# Fitting a minibinder to an ArsR-type protein

How can a small helical protein cover an oily surface while accommodating the charges and backbone groups around it? That is the problem posed by this target, an HTH arsR-type domain-containing protein from an unclassified Streptomyces. All structures and outcomes here are computed predictions, and none comes from an experiment.

Target sequence: MMVASLLADSSRVRILYKLLDGNAYSASELALAAGTAASTASTHLSKLVAGGLLHVEPRGRHRFYRLAQPEIADFLDWASAIVDESRIPVPS

Starting minibinder, 87 residues: MKEKYRELAEKIKKVKPTPESLRKLKNMVREIKEEAKEEGASEEEIRILSILEVALSFLLTEEDEISSDAFEFVISGMESGVEKLLQ

Structure prediction before any mutation:
Amino acid sequence: MMVASLLADSSRVRILYKLLDGNAYSASELALAAGTAASTASTHLSKLVAGGLLHVEPRGRHRFYRLAQPEIADFLDWASAIVDESRIPVPS
Amino acid sequence: MKEKYRELAEKIKKVKPTPESLRKLKNMVREIKEEAKEEGASEEEIRILSILEVALSFLLTEEDEISSDAFEFVISGMESGVEKLLQ
């Protein structure tokens, strides 16, 4: 269950999963999805933007975030498919 | 392009779980992707290279501490991805 552990344990991965809907979300909405304090989420979002994983869209005084490119969704789907198909059938 | 993909495969095998090593590899992937675009590589080749770049970007967001589980998973996936490029 390496992919599930990777995806479940990381606040940044939880942020990426929330954004798979194709919608843009505010920092506070993403903090709730990640299960982190607002300041921690803000740090994660800054790193994800700087790393090219997120695009920030200012709307007035608020910032909204969405995935920077569709290949991020492909990466997450590909990682999930590998776990489901090749590694999971051997629980013990 | 096959020579470049072969070089990439070798670098993936040697990569270390450090930001310096990961940034170096990410830069190599980006350069190979740009060259592949100029050479008219298929959409599938470009997609694979983009996924490799995204995977490394994800690891680099863990800059302070890179999880060994995340590193091993990503590297295994990259090896599989570059194998497809070499076909």

Each variant mutates the binder and is compared with its parent, the best design up to that point.

## Binder helices 3 and 4

Q: Binder R47 forms a salt bridge with target D74, V54 touches target I72 and F75, and F58 lies against target V13, L16 and L53. Is R47M/V54P/F58M a help, a hindrance or neither?

A: A predicted hindrance, so the parent stays. No reliable bound arrangement emerges. Proline may disrupt helix 3, while the methionines remove a charge and an aromatic ring.

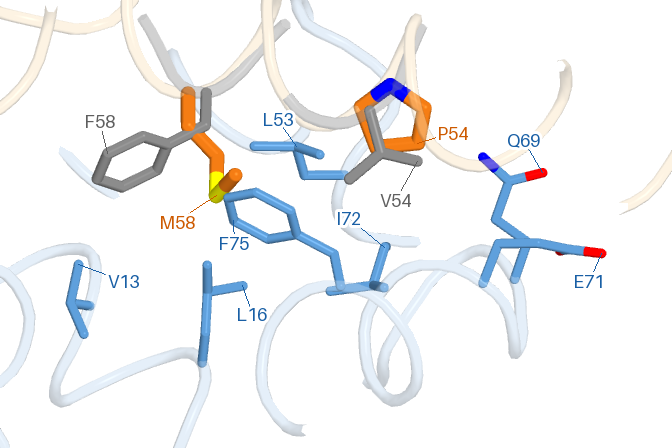
F58M and V54P overlaid on the parent's pose near target V13, L16, I72 and F75, with old side chains gray, new ones orange and target residues blue. Dashes in these pictures mark polar contacts in a single prediction; only those that persist from model to model count as bonds in the text.

Q: Binder F73 touches target V3, and G77 just grazes target W78. What is the net effect of F73E/G77T?

A: A large gain in predicted binding, and this variant becomes the parent. E73 hydrogen-bonds to target S5 and the L6 backbone and touches V83. T77 meets target F75, W78 and A79. Glutamate probably satisfies exposed polar groups while threonine fills space that glycine leaves empty, though their contributions cannot be separated.

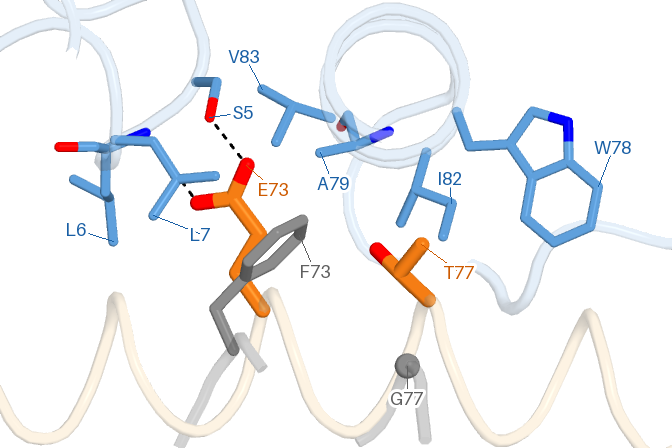
F73E and G77T with target S5, L6, W78, A79 and V83.

Q: Binder S50 touches target E71, I51 touches target E71, D74, F75 and W78, and L86 has no regular partner. How does S50T/I51T/L86F alter the interaction?

A: The modelled interaction is diminished, and the parent is kept. T50 retains target E71, T51 loses it, and F86 stays unengaged. Binder E73 also loses target V83, and T77 loses target F75, so looser packing may be responsible.

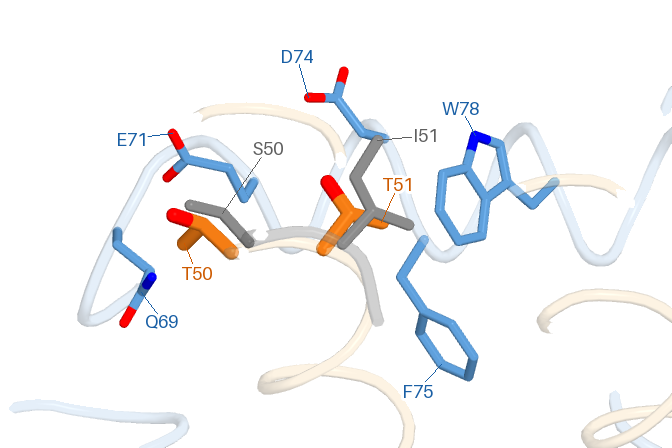
I51T and S50T with target E71, D74, F75 and W78.

## The helix faces and their connecting loop

Q: Binder I51 sits among target E71, D74, F75 and W78, while loop residue E65 pairs with target R12 and K47. What consequence does I51L/E65W have?

A: Predicted binding becomes much weaker, and both mutations are dropped. L51 keeps the same partners, but W65 trades the salt bridges for contact with target L6, and the binder shifts. Losing an acid beside this basic patch is a plausible cost, though leucine may contribute.

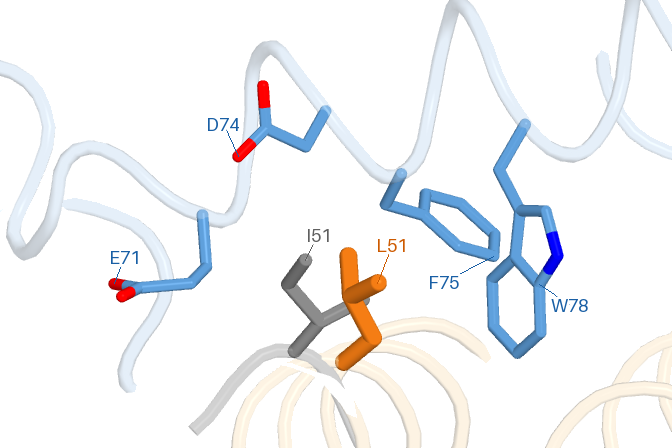
I51L with target E71, D74, F75 and W78.

Q: Binder A55 touches target F75, V74 touches target L7 and F75, and S76 brushes target I82. What is the verdict on A55V/V74A/S76A?

A: A major hindrance to computed binding, so the parent stands. V55 still meets target F75, but A74 only skims target L6, A76 has no lasting contact, and the pose moves. Shortening V74 probably removes useful nonpolar packing.

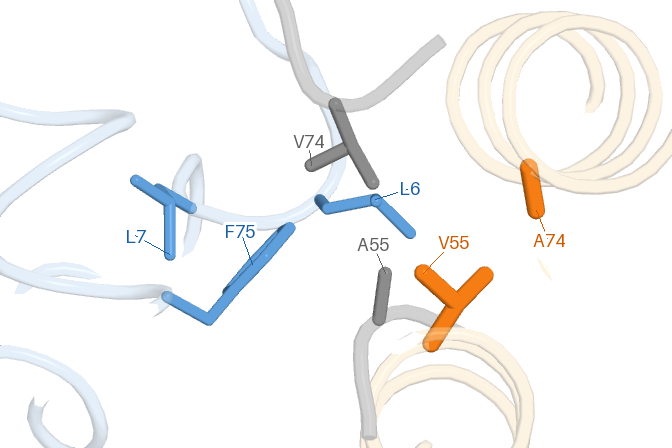
A55V and V74A with target L6, L7 and F75.

Q: Binder S50, A55 and D69 rest against target E71, F75 and L6, respectively. What is the net effect of S50D/A55Y/D69I?

A: A large predicted loss, and nothing is carried forward. The binder cannot be placed with confidence. Aspartate may repel target E71, and tyrosine may be too bulky beside target F75.

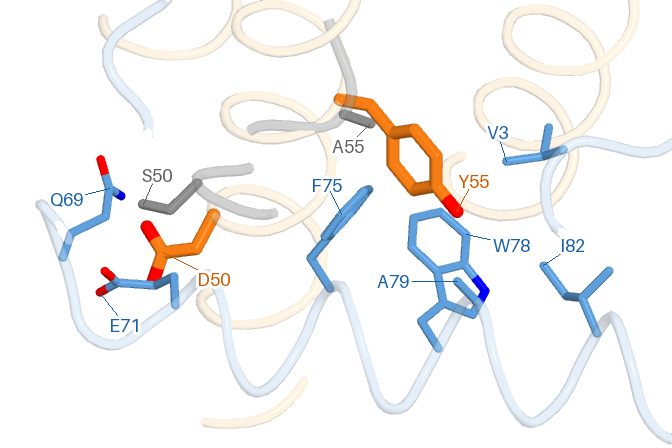
A55Y and S50D with target E71, F75 and W78.

Q: Binder I51 contacts target E71, D74, F75 and W78. Binder E62 hydrogen-bonds to target S10 and pairs with R12, while E65 bridges target R12 and K47. How does I51Y/E62D/E65M alter the interaction?

A: It is expected to be greatly diminished, so the parent remains. The pose is uncertain, but crowding by tyrosine, aspartate's shorter reach and the lost loop charge could all matter.

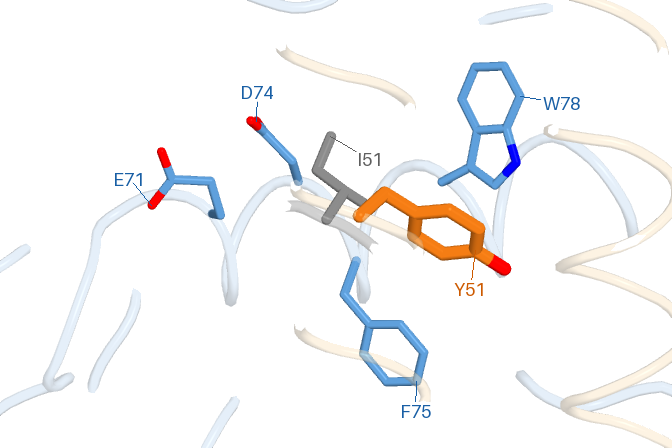
I51Y with target E71, D74, F75 and W78.

Q: Binder I51 lies against target E71, D74, F75 and W78, A70 grazes target L6 and L7, and E73 hydrogen-bonds to target S5 and L6. What follows from I51D/A70Y/E73F?

A: Much weaker predicted binding, and the variant is set aside. No dependable pose is found. D51 would put an acid beside target acids, and F73 cannot make glutamate's hydrogen bonds.

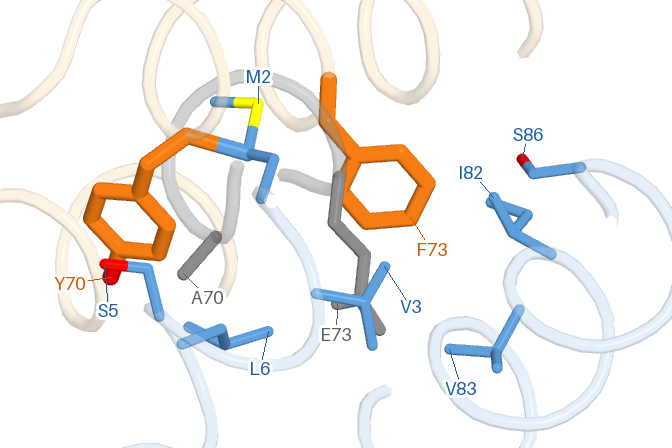
E73F and A70Y with target V3, S5, L6 and V83.

Q: Binder I51 touches target E71, D74, F75 and W78, whereas K84 and Q87 have no consistent partners. Does I51L/K84M/Q87M help, hinder or do neither?

A: It greatly hinders modelled binding, and the parent stays. L51 keeps its partners and M84 reaches target I88, but binder I48 loses target W78 and E73 loses target S5. Both variants containing I51L lose that W78 contact, hinting that leucine's shape disturbs nearby packing, although neither isolates it.

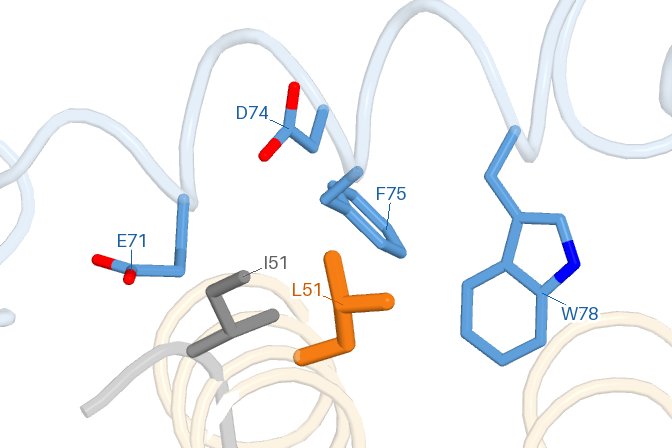
I51L beside target E71, D74, F75 and W78.

## Around the target's N-terminal region

Q: Binder E62 bonds with target S10 and R12, A70 skims target L6 and L7, and S76 brushes target I82. What is the net effect of E62F/A70E/S76L?

A: A gain in predicted binding, making this the parent. F62 lies against target R12, K47 and L48, while E70 forms a salt bridge with target R12 and touches L6 and L7. Binder L76 remains marginal. The mutations may cooperate, with the ring covering nonpolar parts of the basic side chains while the new acid takes over charge pairing.

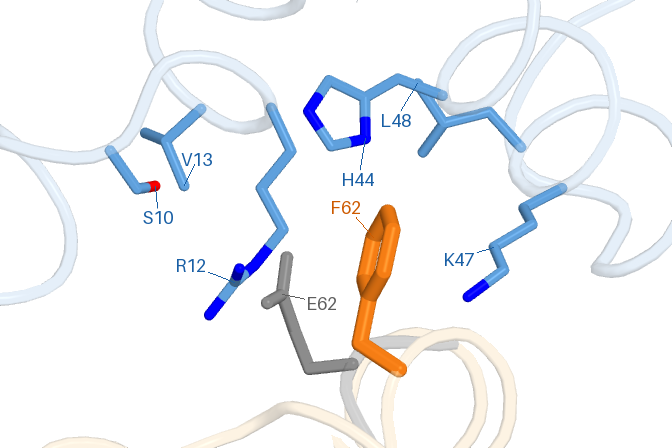
E62F with target S10, R12, K47 and L48.

Q: Binder S50 touches target E71, E73 hydrogen-bonds to target S5 and L6, and V74 meets target L7 and F75. How does S50W/E73D/V74L alter the interaction?

A: The computed interaction is sharply diminished, and the parent is retained. W50 and L74 keep the old partners, but D73 merely grazes target L6. Aspartate has the same charge, yet appears too short to make the hydrogen bonds.

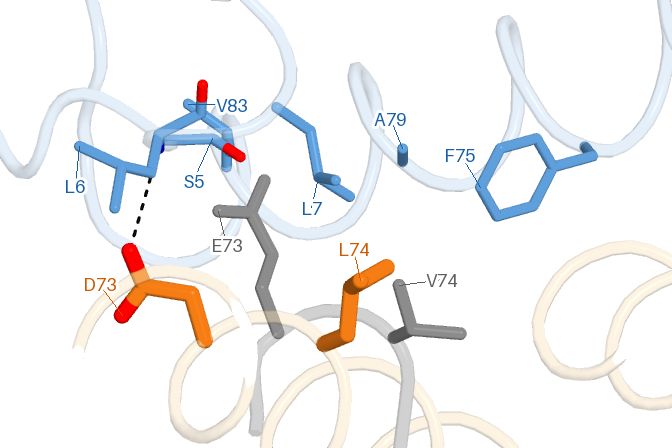
E73D and V74L with target S5, L6, L7 and F75.

Q: Binder V54 nestles among target Q69, E71, I72 and F75, E73 bonds to target S5 and L6, and K84 now touches target W78. What consequence does V54L/E73I/K84V have?

A: Predicted binding becomes weaker, so these mutations are dropped. L54 loses target F75, and V84 disengages. I73 touches target L7, A79 and V83, but that packing apparently fails to offset the lost contacts and hydrogen bonds.

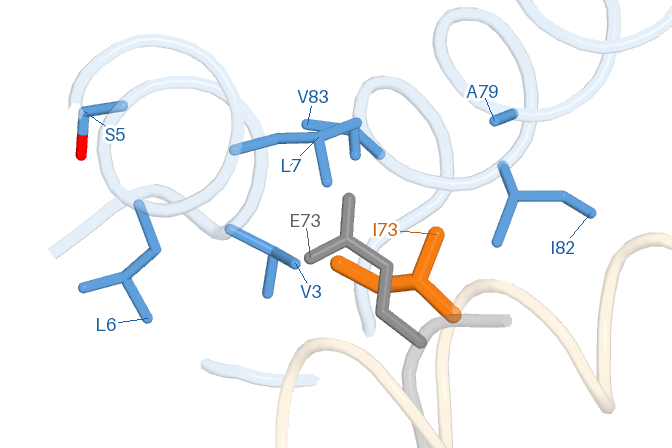
E73I with target S5, L6, L7, A79 and V83.

Q: Binder V54 contacts target Q69, E71, I72 and F75, while F58 sits among target L7, V13, L16, L53 and F75. What is the verdict on V54K/F58D?

A: A severe predicted hindrance, leaving the parent in place. No trustworthy pose results. Both mutations put charges into largely nonpolar surroundings, where shedding their water is probably costly.

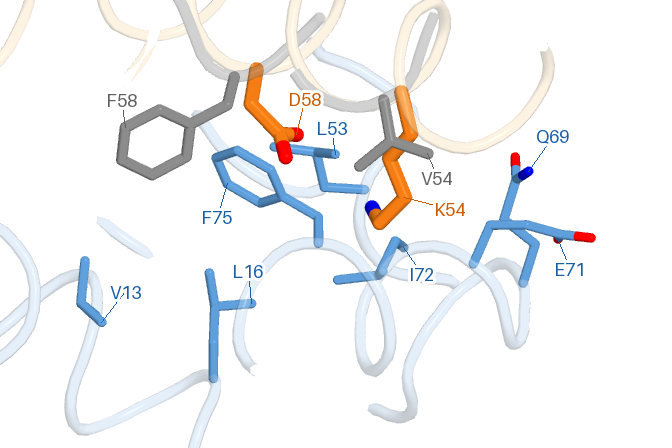
F58D and V54K overlaid on the parent's pose near target V13, L16, L53, I72 and F75.

Q: Binder I48 touches target W78, F62 covers target R12, K47 and L48, and E73 bonds to target S5 and L6. What is the net effect of I48L/F62W/E73R?

A: A large loss in modelled binding, and the parent stays. Binder L48 retains target W78, and W62 exchanges target K47 for L16. R73 touches target L7 and V83 without the hydrogen bonds, and binder D64 loses its salt bridge to target K47. These polar losses offer a likely explanation.

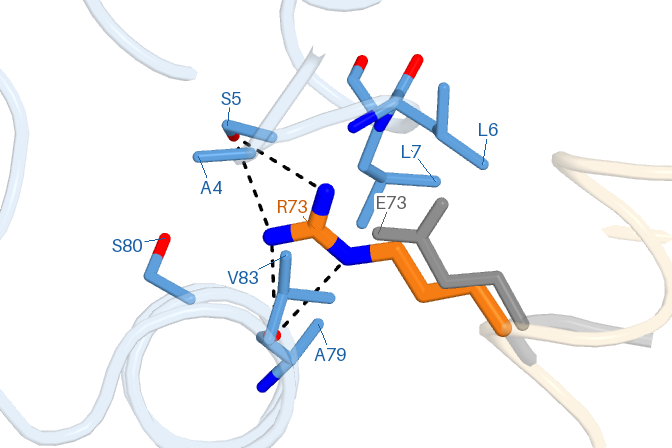
E73R with target S5, L6, L7 and V83.

## The target's aromatic helix and the binder's outer surface

Q: Binder R47 pairs with target D74, I48 touches target W78, and V54 meets target Q69, E71, I72 and F75. How does R47Q/I48F/V54W alter the interaction?

A: It is predicted to be greatly diminished, and the variant is discarded. Q47 replaces the salt bridge with a hydrogen bond, F48 keeps target W78, and W54 adds target L53. Binder S50 and I51 both lose target E71, suggesting that the added bulk displaces its neighbours.

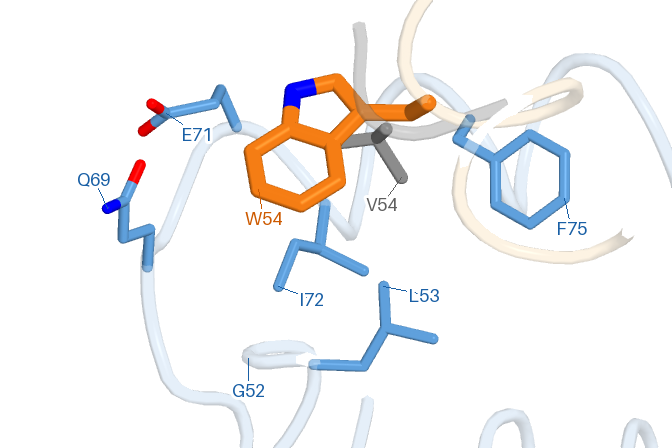
V54W with target L53, Q69, E71, I72 and F75.

Q: Binder I51 touches target E71, D74, F75 and W78, T61 touches target K47 and L53, and S80 grazes target I82. What consequence does I51T/T61I/S80Y have?

A: Predicted binding becomes stronger, and all three mutations enter the parent. T51 loses target E71, I61 adds target L48 and G51, and Y80 covers target W78, A81 and I82. Broader packing at positions 61 and 80 is a plausible reason. I51T also appears in an earlier losing variant, so its own value is unclear.

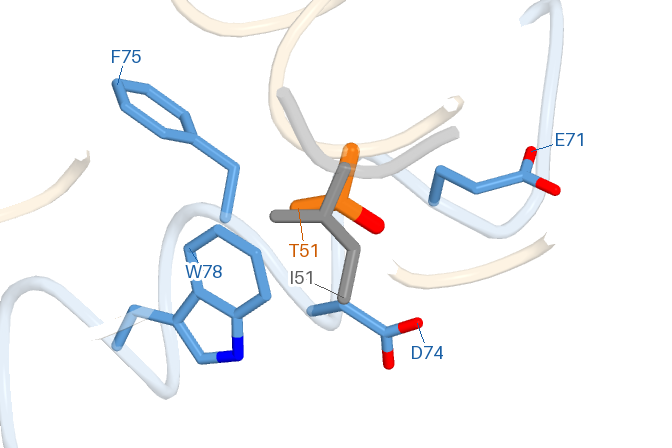
I51T with target E71, D74, F75 and W78.

Q: Binder S50 touches target E71, and A55 touches target F75. Is S50K/A55L a help, a hindrance or neither?

A: Neither, really, as predicted binding is about the same, and the parent stays. K50 meets target E71 without a salt bridge, and L55 adds target W78. Binder V74 and T77 lose target F75, so gains and losses may cancel.

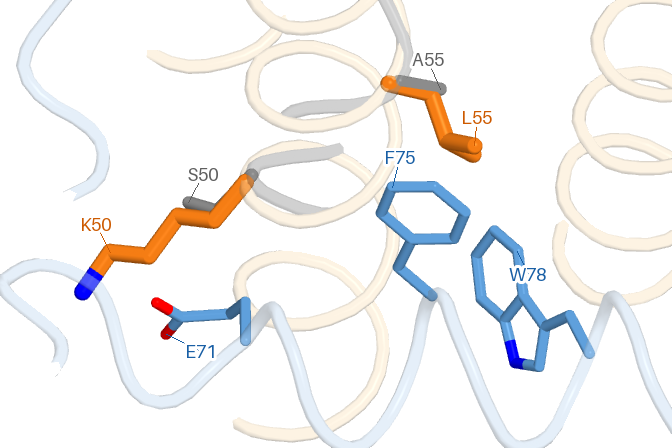
A55L and S50K with target E71, F75 and W78.

Q: Binder E38 in helix 2 and S68 in helix 4 make no sustained contact with the target. What is the net effect of E38A/S68K?

A: Essentially none on computed binding, and the parent is kept. Neither new side chain engages the target, which probably explains why the charge changes matter so little.

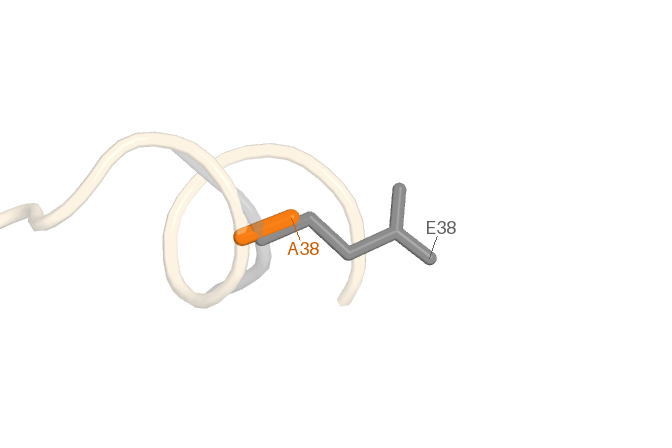
E38A, with no target residue near enough to draw.

Q: Binder E39 has no regular partner, and I48 leans on target W78. How does E39N/I48V alter the interaction?

A: The predicted interaction is about the same, so neither mutation is adopted. N39 stays unengaged and V48 still reaches target W78, suggesting that a smaller branched side chain suffices there.

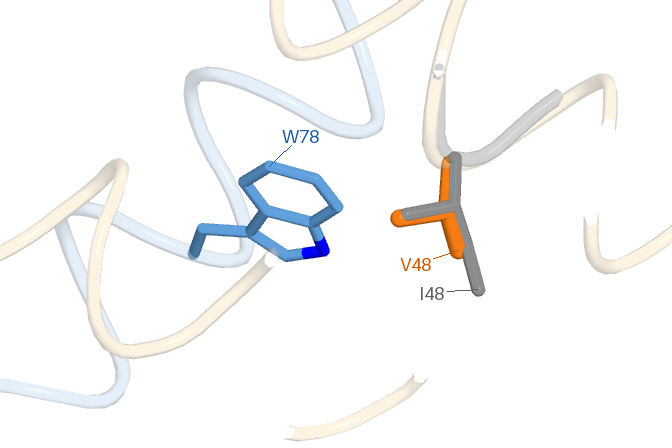
I48V with target W78.

## What this target wants from a binder

The best design carries I51T, T61I, E62F, A70E, F73E, S76L, G77T and S80Y. It is predicted to bind far better than the start, with a confidently modelled interface.

Final sequence: MKEKYRELAEKIKKVKPTPESLRKLKNMVREIKEEAKEEGASEEEIRILSTLEVALSFLLIFEDEISSDEFEEVILTMEYGVEKLLQ

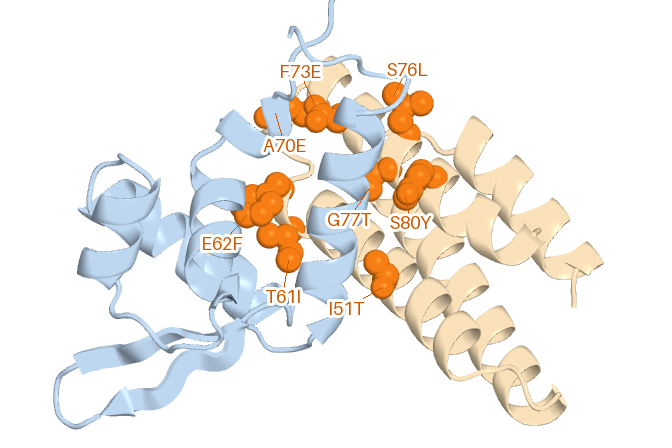
The whole final complex, with the target pale blue, the binder pale orange and side chains that differ from the start as orange spheres.

The predictions favor a nonpolar centre built from binder helices 3 and 4, although grouped mutations leave individual preferences inferred. Compact V54, V74 and T77 surround target F75, and aromatic F58 fills the patch around target V13 and L16. Binder I61 and F62 cover target K47 and L48, while Y80 extends the packing across target W78, A81 and I82.

At the rim, they favor matched polar groups. Binder R47 faces target D74, and the acids D64, E65 and E70 face the basic patch of target R12 and K47. Position 73 appears to want glutamate, which is long enough to hydrogen-bond to target S5 and the neighbouring backbone.

The predictions argue against proline, charge or extra bulk at binder position 54, losing the ring at 58, shrinking 74, replacing E73, and giving up a rim salt bridge without supplying another.